# Reshaping a minibinder against a stress-response A/B barrel protein

The target, a stress-response A/B barrel domain-containing protein from grasses (Poaceae): MAEVKHLCLVKFKEGVVVEDILKGMADLAAQMDMVKSFEGKDVLNQEMLTQGFTHVFSLTFASADDLTAYMAHEKHAAFAATFMAALEKVVVIDFPVVIAKPPPQA

The starting 90-residue minibinder: GVRIVSPKVEPAPEPGTEILTVRFTDGTIVDAEVRRLSSGKLDVNLEVRARSITADDFEDIVVQAVLAVLHTFGGDIDRVPVELVELDDQ

Modelled complex:
Amino acid sequence: MAEVKHLCLVKFKEGVVVEDILKGMADLAAQMDMVKSFEGKDVLNQEMLTQGFTHVFSLTFASADDLTAYMAHEKHAAFAATFMAALEKVVVIDFPVVIAKPPPQA
Amino acid sequence: GVRIVSPKVEPAPEPGTEILTVRFTDGTIVDAEVRRLSSGKLDVNLEVRARSITADDFEDIVVQAVLAVLHTFGGDIDRVPVELVELDDQ
């Protein structure tokens, strides 16, 4: 089964201490074995089209079943309430990780 | 990094549905099928066509495509399903 990415493209409400949210997400990820990796990135360095979004949070799961278990987990539910309350807007994007190999020869 | 070259909007056959085609500097093509719901939200599906792509580049492409949809159409998106279609390289 392919790994799955779970992305949250977000704009934080005015006055939010983003570092606290980042720490909370990192702490959650560390407590939950189904989360293979967590990364937070600024959108501000992407030219052209930010649409007011400021950050992308990226979590990697070994499978779609692991993502489903993460979404249903009580620890996730508790943190999600805090996370969503900090957001002005959010877009969720889920996709399987597929890495195409370079062509072997011409 | 990977950047958008030239977005293009065309009507789809279905009423109320449009296709935003986004090309990227690495040759990747994203077709975003966009329909505005009665709520005012956008129903968006992405088809990513790439030949050779890293996981990080794919993530960047998907984010940039979603931002391009919001820029072009306005409104809100809750979730975006994404399909990767590998381009044949013979």

The site is a hydrophobic sheet face built around target Leu9, Val91, Ile93 and Phe95, bordered by Lys5 and Lys41, a loop carrying Gln51, and the C-terminal tail. The binder lays its helix across this face, and the following loop pairs with the backbone of target Val92. Every structure and binding effect described here is a computational prediction, not a measurement.

Each candidate is compared with its parent sequence, the best design up to that point.

## Arg3Val and Glu86Leu

We begin with valine in place of Arg3, which forms a salt bridge with target Glu47, and leucine in place of Glu86, which has no stable contact. This candidate is predicted to bind about as tightly as the parent sequence, which is retained. Neither new residue engages the target, so the bridge looks dispensable.

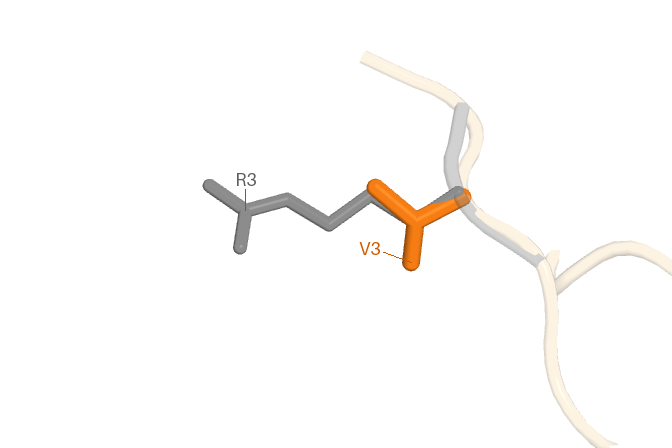
Arg3Val, old binder superposed on the new pose, with the old side chain gray and the new orange; target residues, blue in close-ups, are too distant to appear. The close-ups each come from a single predicted structure, whose polar contacts are dashed; the discussion ignores those that don't recur across predictions.

## Glu59Arg, Asp60His and Arg79Lys

Arginine goes in place of Glu59, histidine in place of Asp60 and lysine in place of Arg79. Glu59 pairs with target Lys5 and Lys41, Arg79 pairs with target Asp94, and Asp60 has no regular partner. The modelled variant associates less readily than the parent sequence. Those salt bridges vanish, and Arg59 sits near target Lys41, where repulsion probably adds to the cost.

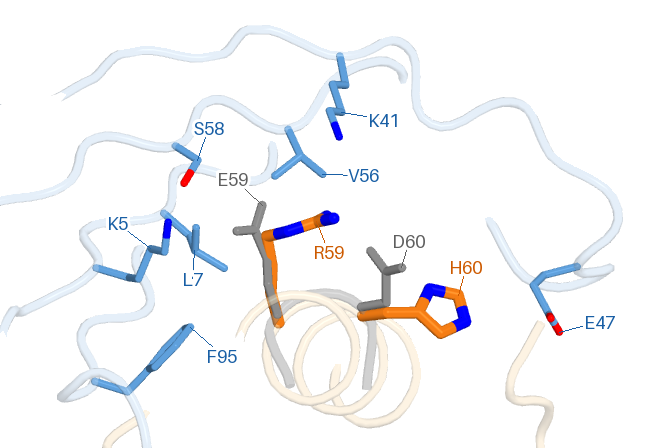
Glu59Arg and Asp60His with target Lys5, Leu7, Lys41 and Glu47.

## Ser52Arg, Val62Ile and Leu70Ile

This candidate has arginine in place of Ser52, which grazes the target's tail, and isoleucine in place of both Val62, on target Ile93, and Leu70, on target Gln51 and Phe53. The computed verdict is beneficial, and all three substitutions carry forward. Arg52 hydrogen-bonds to the backbone of target Pro102, Ile62 additionally reaches target Phe95, and Ile70 keeps the same partners. Tail contact and fuller sheet packing may both contribute.

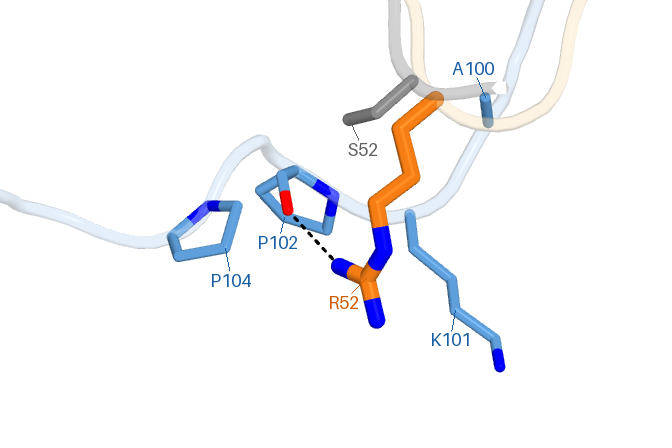
Ser52Arg with target Ala100, Lys101, Pro102 and Pro104.

## Ile53Tyr and Ile77Asp

Next come tyrosine in place of Ile53 and aspartate in place of Ile77, loop residues resting on target Val98 and Val91 respectively. The predicted bond with the target is far weaker than in the parent sequence. The binder shifts, Tyr53 meets target Ala100, and Asp77 holds nothing. Putting a charge where a hydrophobic contact was is a likely cost, though the bulky tyrosine may share the blame.

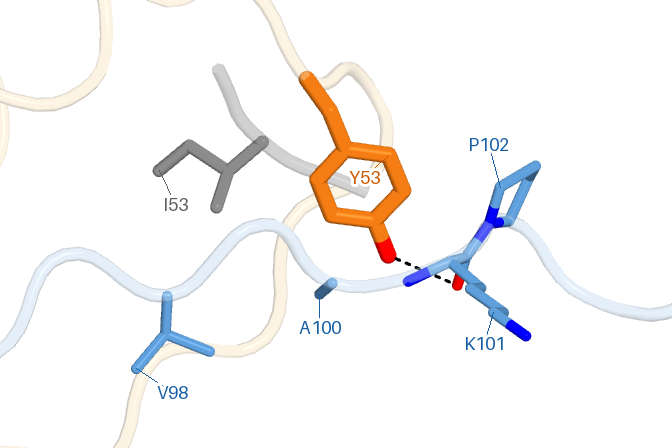
Ile53Tyr with target Val98, Ala100, Lys101 and Pro102.

## Ile53Val and Leu84Ile

Valine in place of Ile53 and isoleucine in place of Leu84 alter two residues that lean on target Val98. This variant is predicted to bind more tightly and becomes the parent sequence. Both positions keep that contact, while Val53 adds main-chain hydrogen bonds with target Ile99 and Ala100, and Ile84 adds target Pro96. The smaller valine plausibly lets the two backbones pair, although its effect is not isolated.

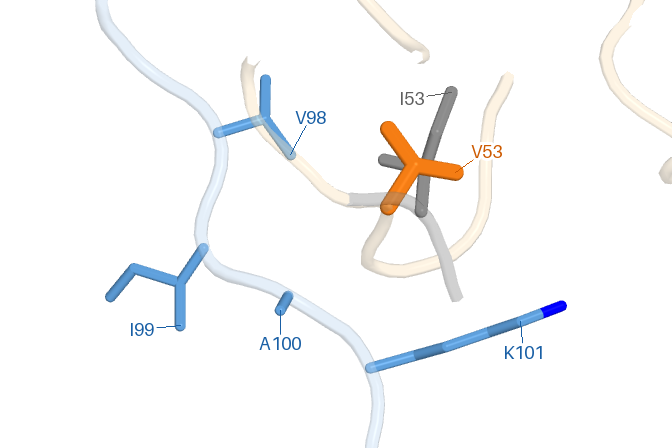
Ile53Val beside target Val98 through Lys101.

## Arg52Asp, Asp76Asn and Ile84Leu

Here aspartate stands in place of Arg52, asparagine in place of Asp76 and leucine in place of Ile84. Arg52 now lies against target Ile99, Asp76 pairs with target Lys89, and Ile84 covers target Pro96 and Val98. The candidate is expected to associate less readily than the parent sequence. Asp52 finds target Lys101, but apparently cannot make up for losing the target's Lys89 and Pro96.

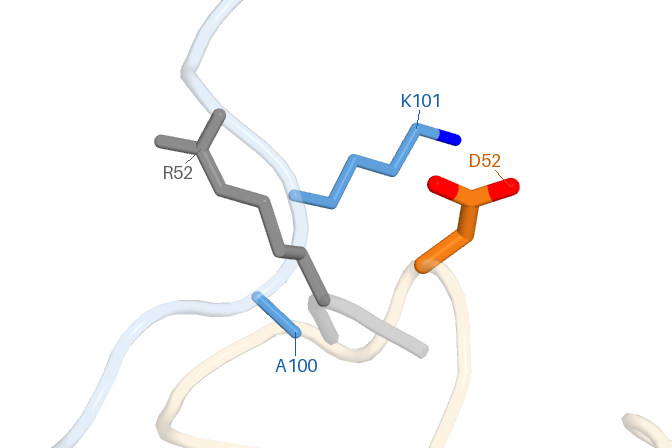
Arg52Asp with target Ala100 and Lys101, old binder superposed on the new pose.

## Phe58Val and Arg79Lys

Valine goes in place of Phe58, which covers target Phe95 and Val98, and lysine in place of Arg79, which engages target Val92 and Asp94. The computed effect is inconsequential, so the parent sequence stands. Val58 keeps target Phe95, and Lys79 keeps target Val92 without the salt bridge. Neither ring nor bridge seems essential, which points to binder positions 59 and 60 for the earlier loss involving Lys79.

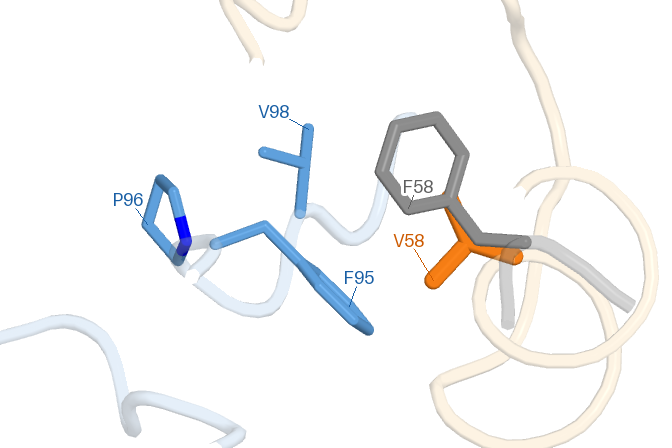
Phe58Val with target Phe95, Pro96 and Val98.

## Val66Leu and Val82Ala

This candidate puts leucine in place of Val66, a helix residue on target Ile93, and alanine in place of Val82, a strand residue on target Phe95. Its modelled hold is far weaker than that of the parent sequence. Leu66 adds target Val91, but Ala82 only skims the sheet, and binder Glu59 loses its bridge to target Lys5. A cavity at 82, crowding at 66, or both could be responsible.

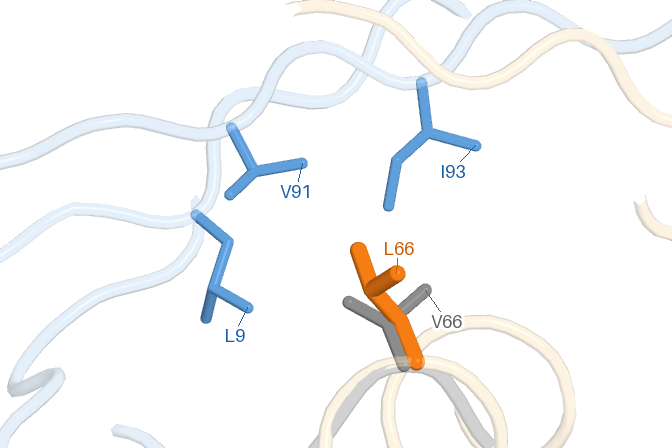
Val66Leu with target Leu9, Val91 and Ile93.

## Ile70Gln and Val82Glu

Glutamine in place of Ile70 and glutamate in place of Val82 change the partners of target Gln51 and Phe53, and of target Phe95, respectively. The variant is predicted to bind far less tightly than the parent sequence. The binder moves, leaving Gln70 scarcely in contact and Glu82 against target Asp94. Polar groups probably make poor covers for these aromatic patches.

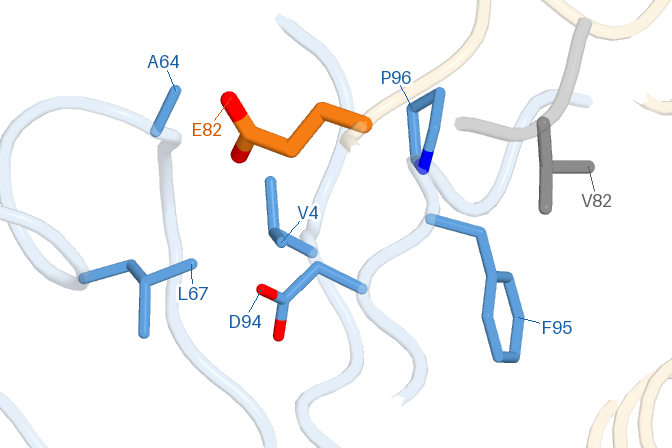
Val82Glu with target Asp94, Phe95 and Pro96, old binder superposed on the new pose.

## Phe58Leu, His71Glu and Ile84Arg

Now we have leucine in place of Phe58, glutamate in place of His71 and arginine in place of Ile84. His71 rests on target Leu49 and hydrogen-bonds to target Gln51, while the other two together cover target Phe95, Pro96 and Val98. In the model, this candidate associates less readily than the parent sequence. The pose changes: Leu58 keeps target Phe95, Arg84 disengages, and Glu71 approaches target Glu47. Repulsion and lost packing are both plausible causes.

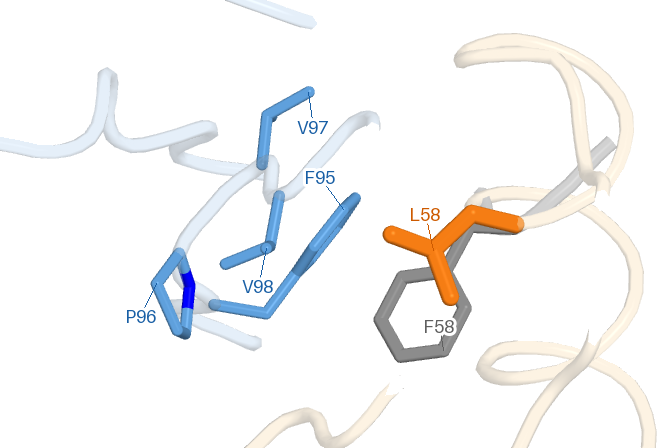
Phe58Leu beside target Phe95 through Val98.

## Arg3Val, His71Arg and Val82Lys

Valine in place of Arg3, currently without a partner, accompanies arginine in place of His71, on target Leu49 and Gln51, and lysine in place of Val82, on target Phe95. The predicted verdict is strongly detrimental. Arg71 only brushes the target's loop, losing the hydrogen bond, while Lys82 stays on target Phe95. The looser loop contact and a charge on hydrophobic surface may both count.

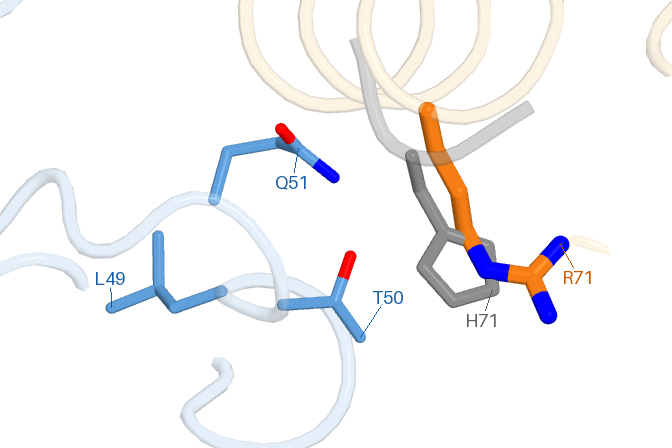
His71Arg with target Leu49, Thr50 and Gln51.

## Ile77Lys and Arg79Met

Lysine goes in place of Ile77, which sits on target Val91, and methionine in place of Arg79, which contacts target Val92 and Asp94. The computed interaction is far weaker than in the parent sequence. Both new residues hardly reach the target, the binder shifts, and its Asp78 and Val80 lose their main-chain bonds to target Val92. Both charged replacements of Ile77 have accompanied large losses, suggesting that it anchors this pairing.

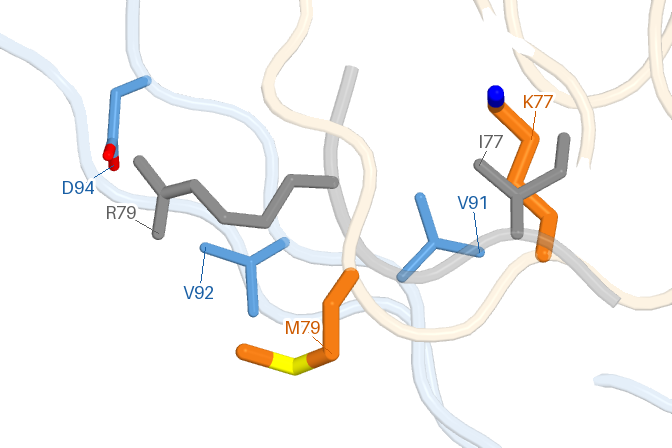
Arg79Met and Ile77Lys with target Val91, Val92 and Asp94.

## Arg52Phe, Thr54Phe and His71Met

This candidate has phenylalanine in place of both Arg52, on target Ile99, and Thr54, which skims the tail, plus methionine in place of His71, on target Leu49 and Gln51. It is predicted to bind less tightly than the parent sequence. The rings lie along target Lys101 through Pro104, but Met71 merely grazes target Met48. Extra tail packing apparently does not replace what histidine and arginine provide.

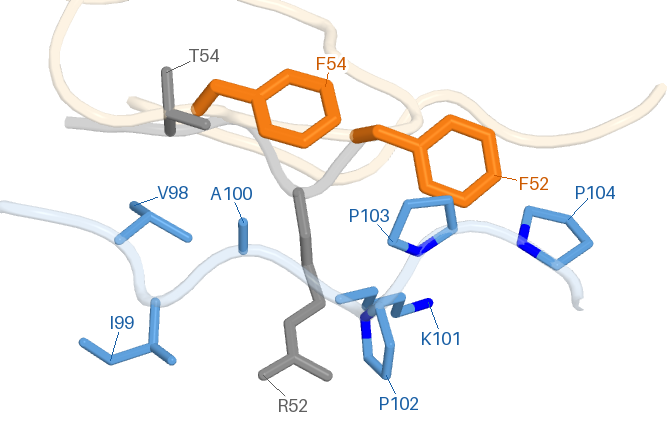
Arg52Phe and Thr54Phe along target Val98 through Pro104.

## Phe58Leu, Ala65Ser and Asp88Glu

Leucine in place of Phe58, the partner of target Phe95 and Val98, comes with serine in place of Ala65 and glutamate in place of Asp88, neither in regular contact. The variant is expected to associate more readily and becomes the parent sequence. Leu58 keeps target Phe95, while Ser65 and Glu88 stay clear of the target. Binder Gln64 gains target Gln46, and binder Ile84 gains target Phe95. Subtle repacking may help, but the contacts single out no substitution.

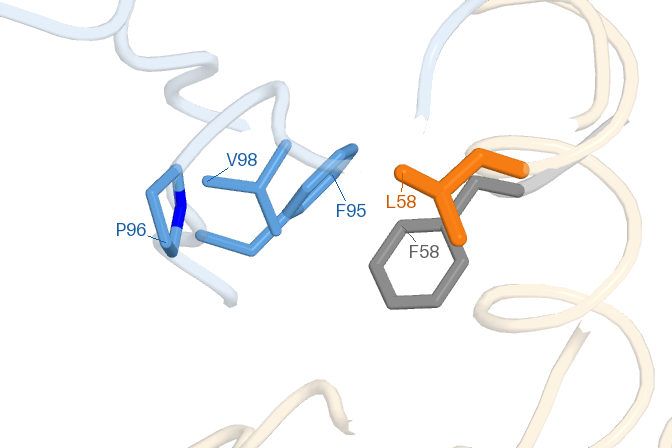
Phe58Leu with target Phe95, Pro96 and Val98.

## Arg52Ile, Glu59Asp and Ile70Val

Isoleucine goes in place of Arg52, aspartate in place of Glu59 and valine in place of Ile70. Arg52 now hydrogen-bonds to the backbone of target Ala100, Glu59 reaches target Lys5, Lys41 and Ser58, and Ile70 covers target Gln51 and Phe53. The computed effect is detrimental. Ile52 retains only target Lys101, Asp59 only target Lys5, and Val70 only target Gln51. These shorter side chains probably lack the necessary reach.

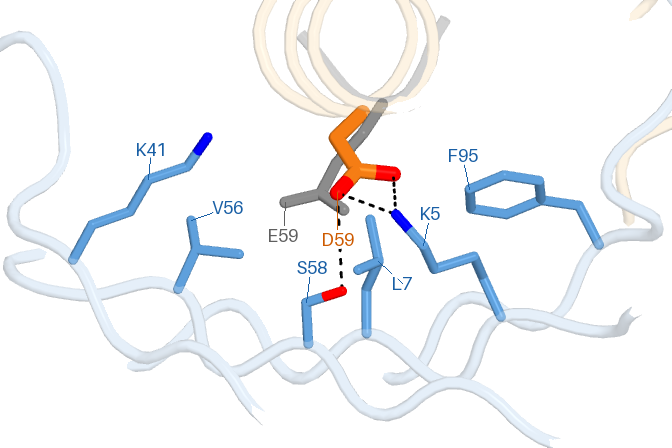
Glu59Asp with target Lys5, Leu7, Lys41 and Ser58.

## Val63Asn and Ala68Trp

Asparagine stands in place of Val63, which lightly meets the sheet near target Val56, and tryptophan in place of Ala68, which grazes target Met48. The predicted bond is weaker than in the parent sequence. Asn63 contacts target Val56 and Trp68 contacts target Leu49, but binder Asp60 and Asp76 lose their bridges to target Lys41 and Lys89. An amide on hydrophobic surface may be costly, as may the added bulk.

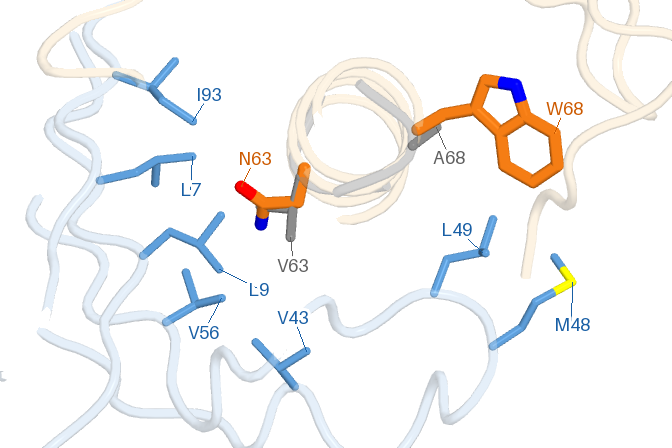
Val63Asn and Ala68Trp with target Leu9, Met48, Leu49 and Val56.

## The resulting design and what the target wants

The best design overall: GVRIVSPKVEPAPEPGTEILTVRFTDGTIVDAEVRRLSSGKLDVNLEVRARRVTADDLEDIIVQSVLAVIHTFGGDIDRVPVEIVELEDQ

It carries Arg52, Val53, Leu58, Ile62, Ser65, Ile70, Ile84 and Glu88, and is predicted to bind far better than the start, with a confidently modelled interface.

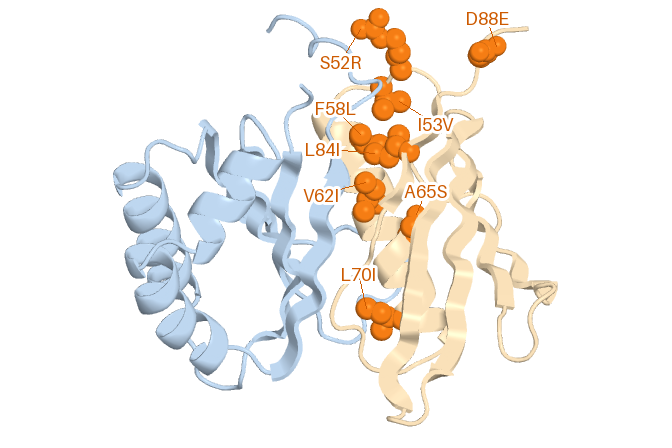
The final complex, target pale blue and binder pale orange, with side chains that differ from the start as orange spheres.

Because the substitutions come in groups, individual preferences remain inferences. The predictions favor aliphatic side chains over the target's hydrophobic face: binder Ile62 and Val66 on target Ile93, Ile70 on target Phe53, Ile77 on target Val91, and Val82 and Ile84 around target Phe95. Binder position 58 appears to need no aromatic ring.

Around this core, they favor main-chain pairing from binder Asp78 and Val80 to target Val92, and from binder Val53 to the tail, with Arg52 alongside. They also favor a glutamate at binder position 59, long enough to span target Lys5 and Lys41, and histidine at 71 for target Gln51. The changes to avoid in the binder are charge at 77, 82 or 84, shorter side chains at 59, 70 or 82, and like charges facing target Lys41 or Glu47.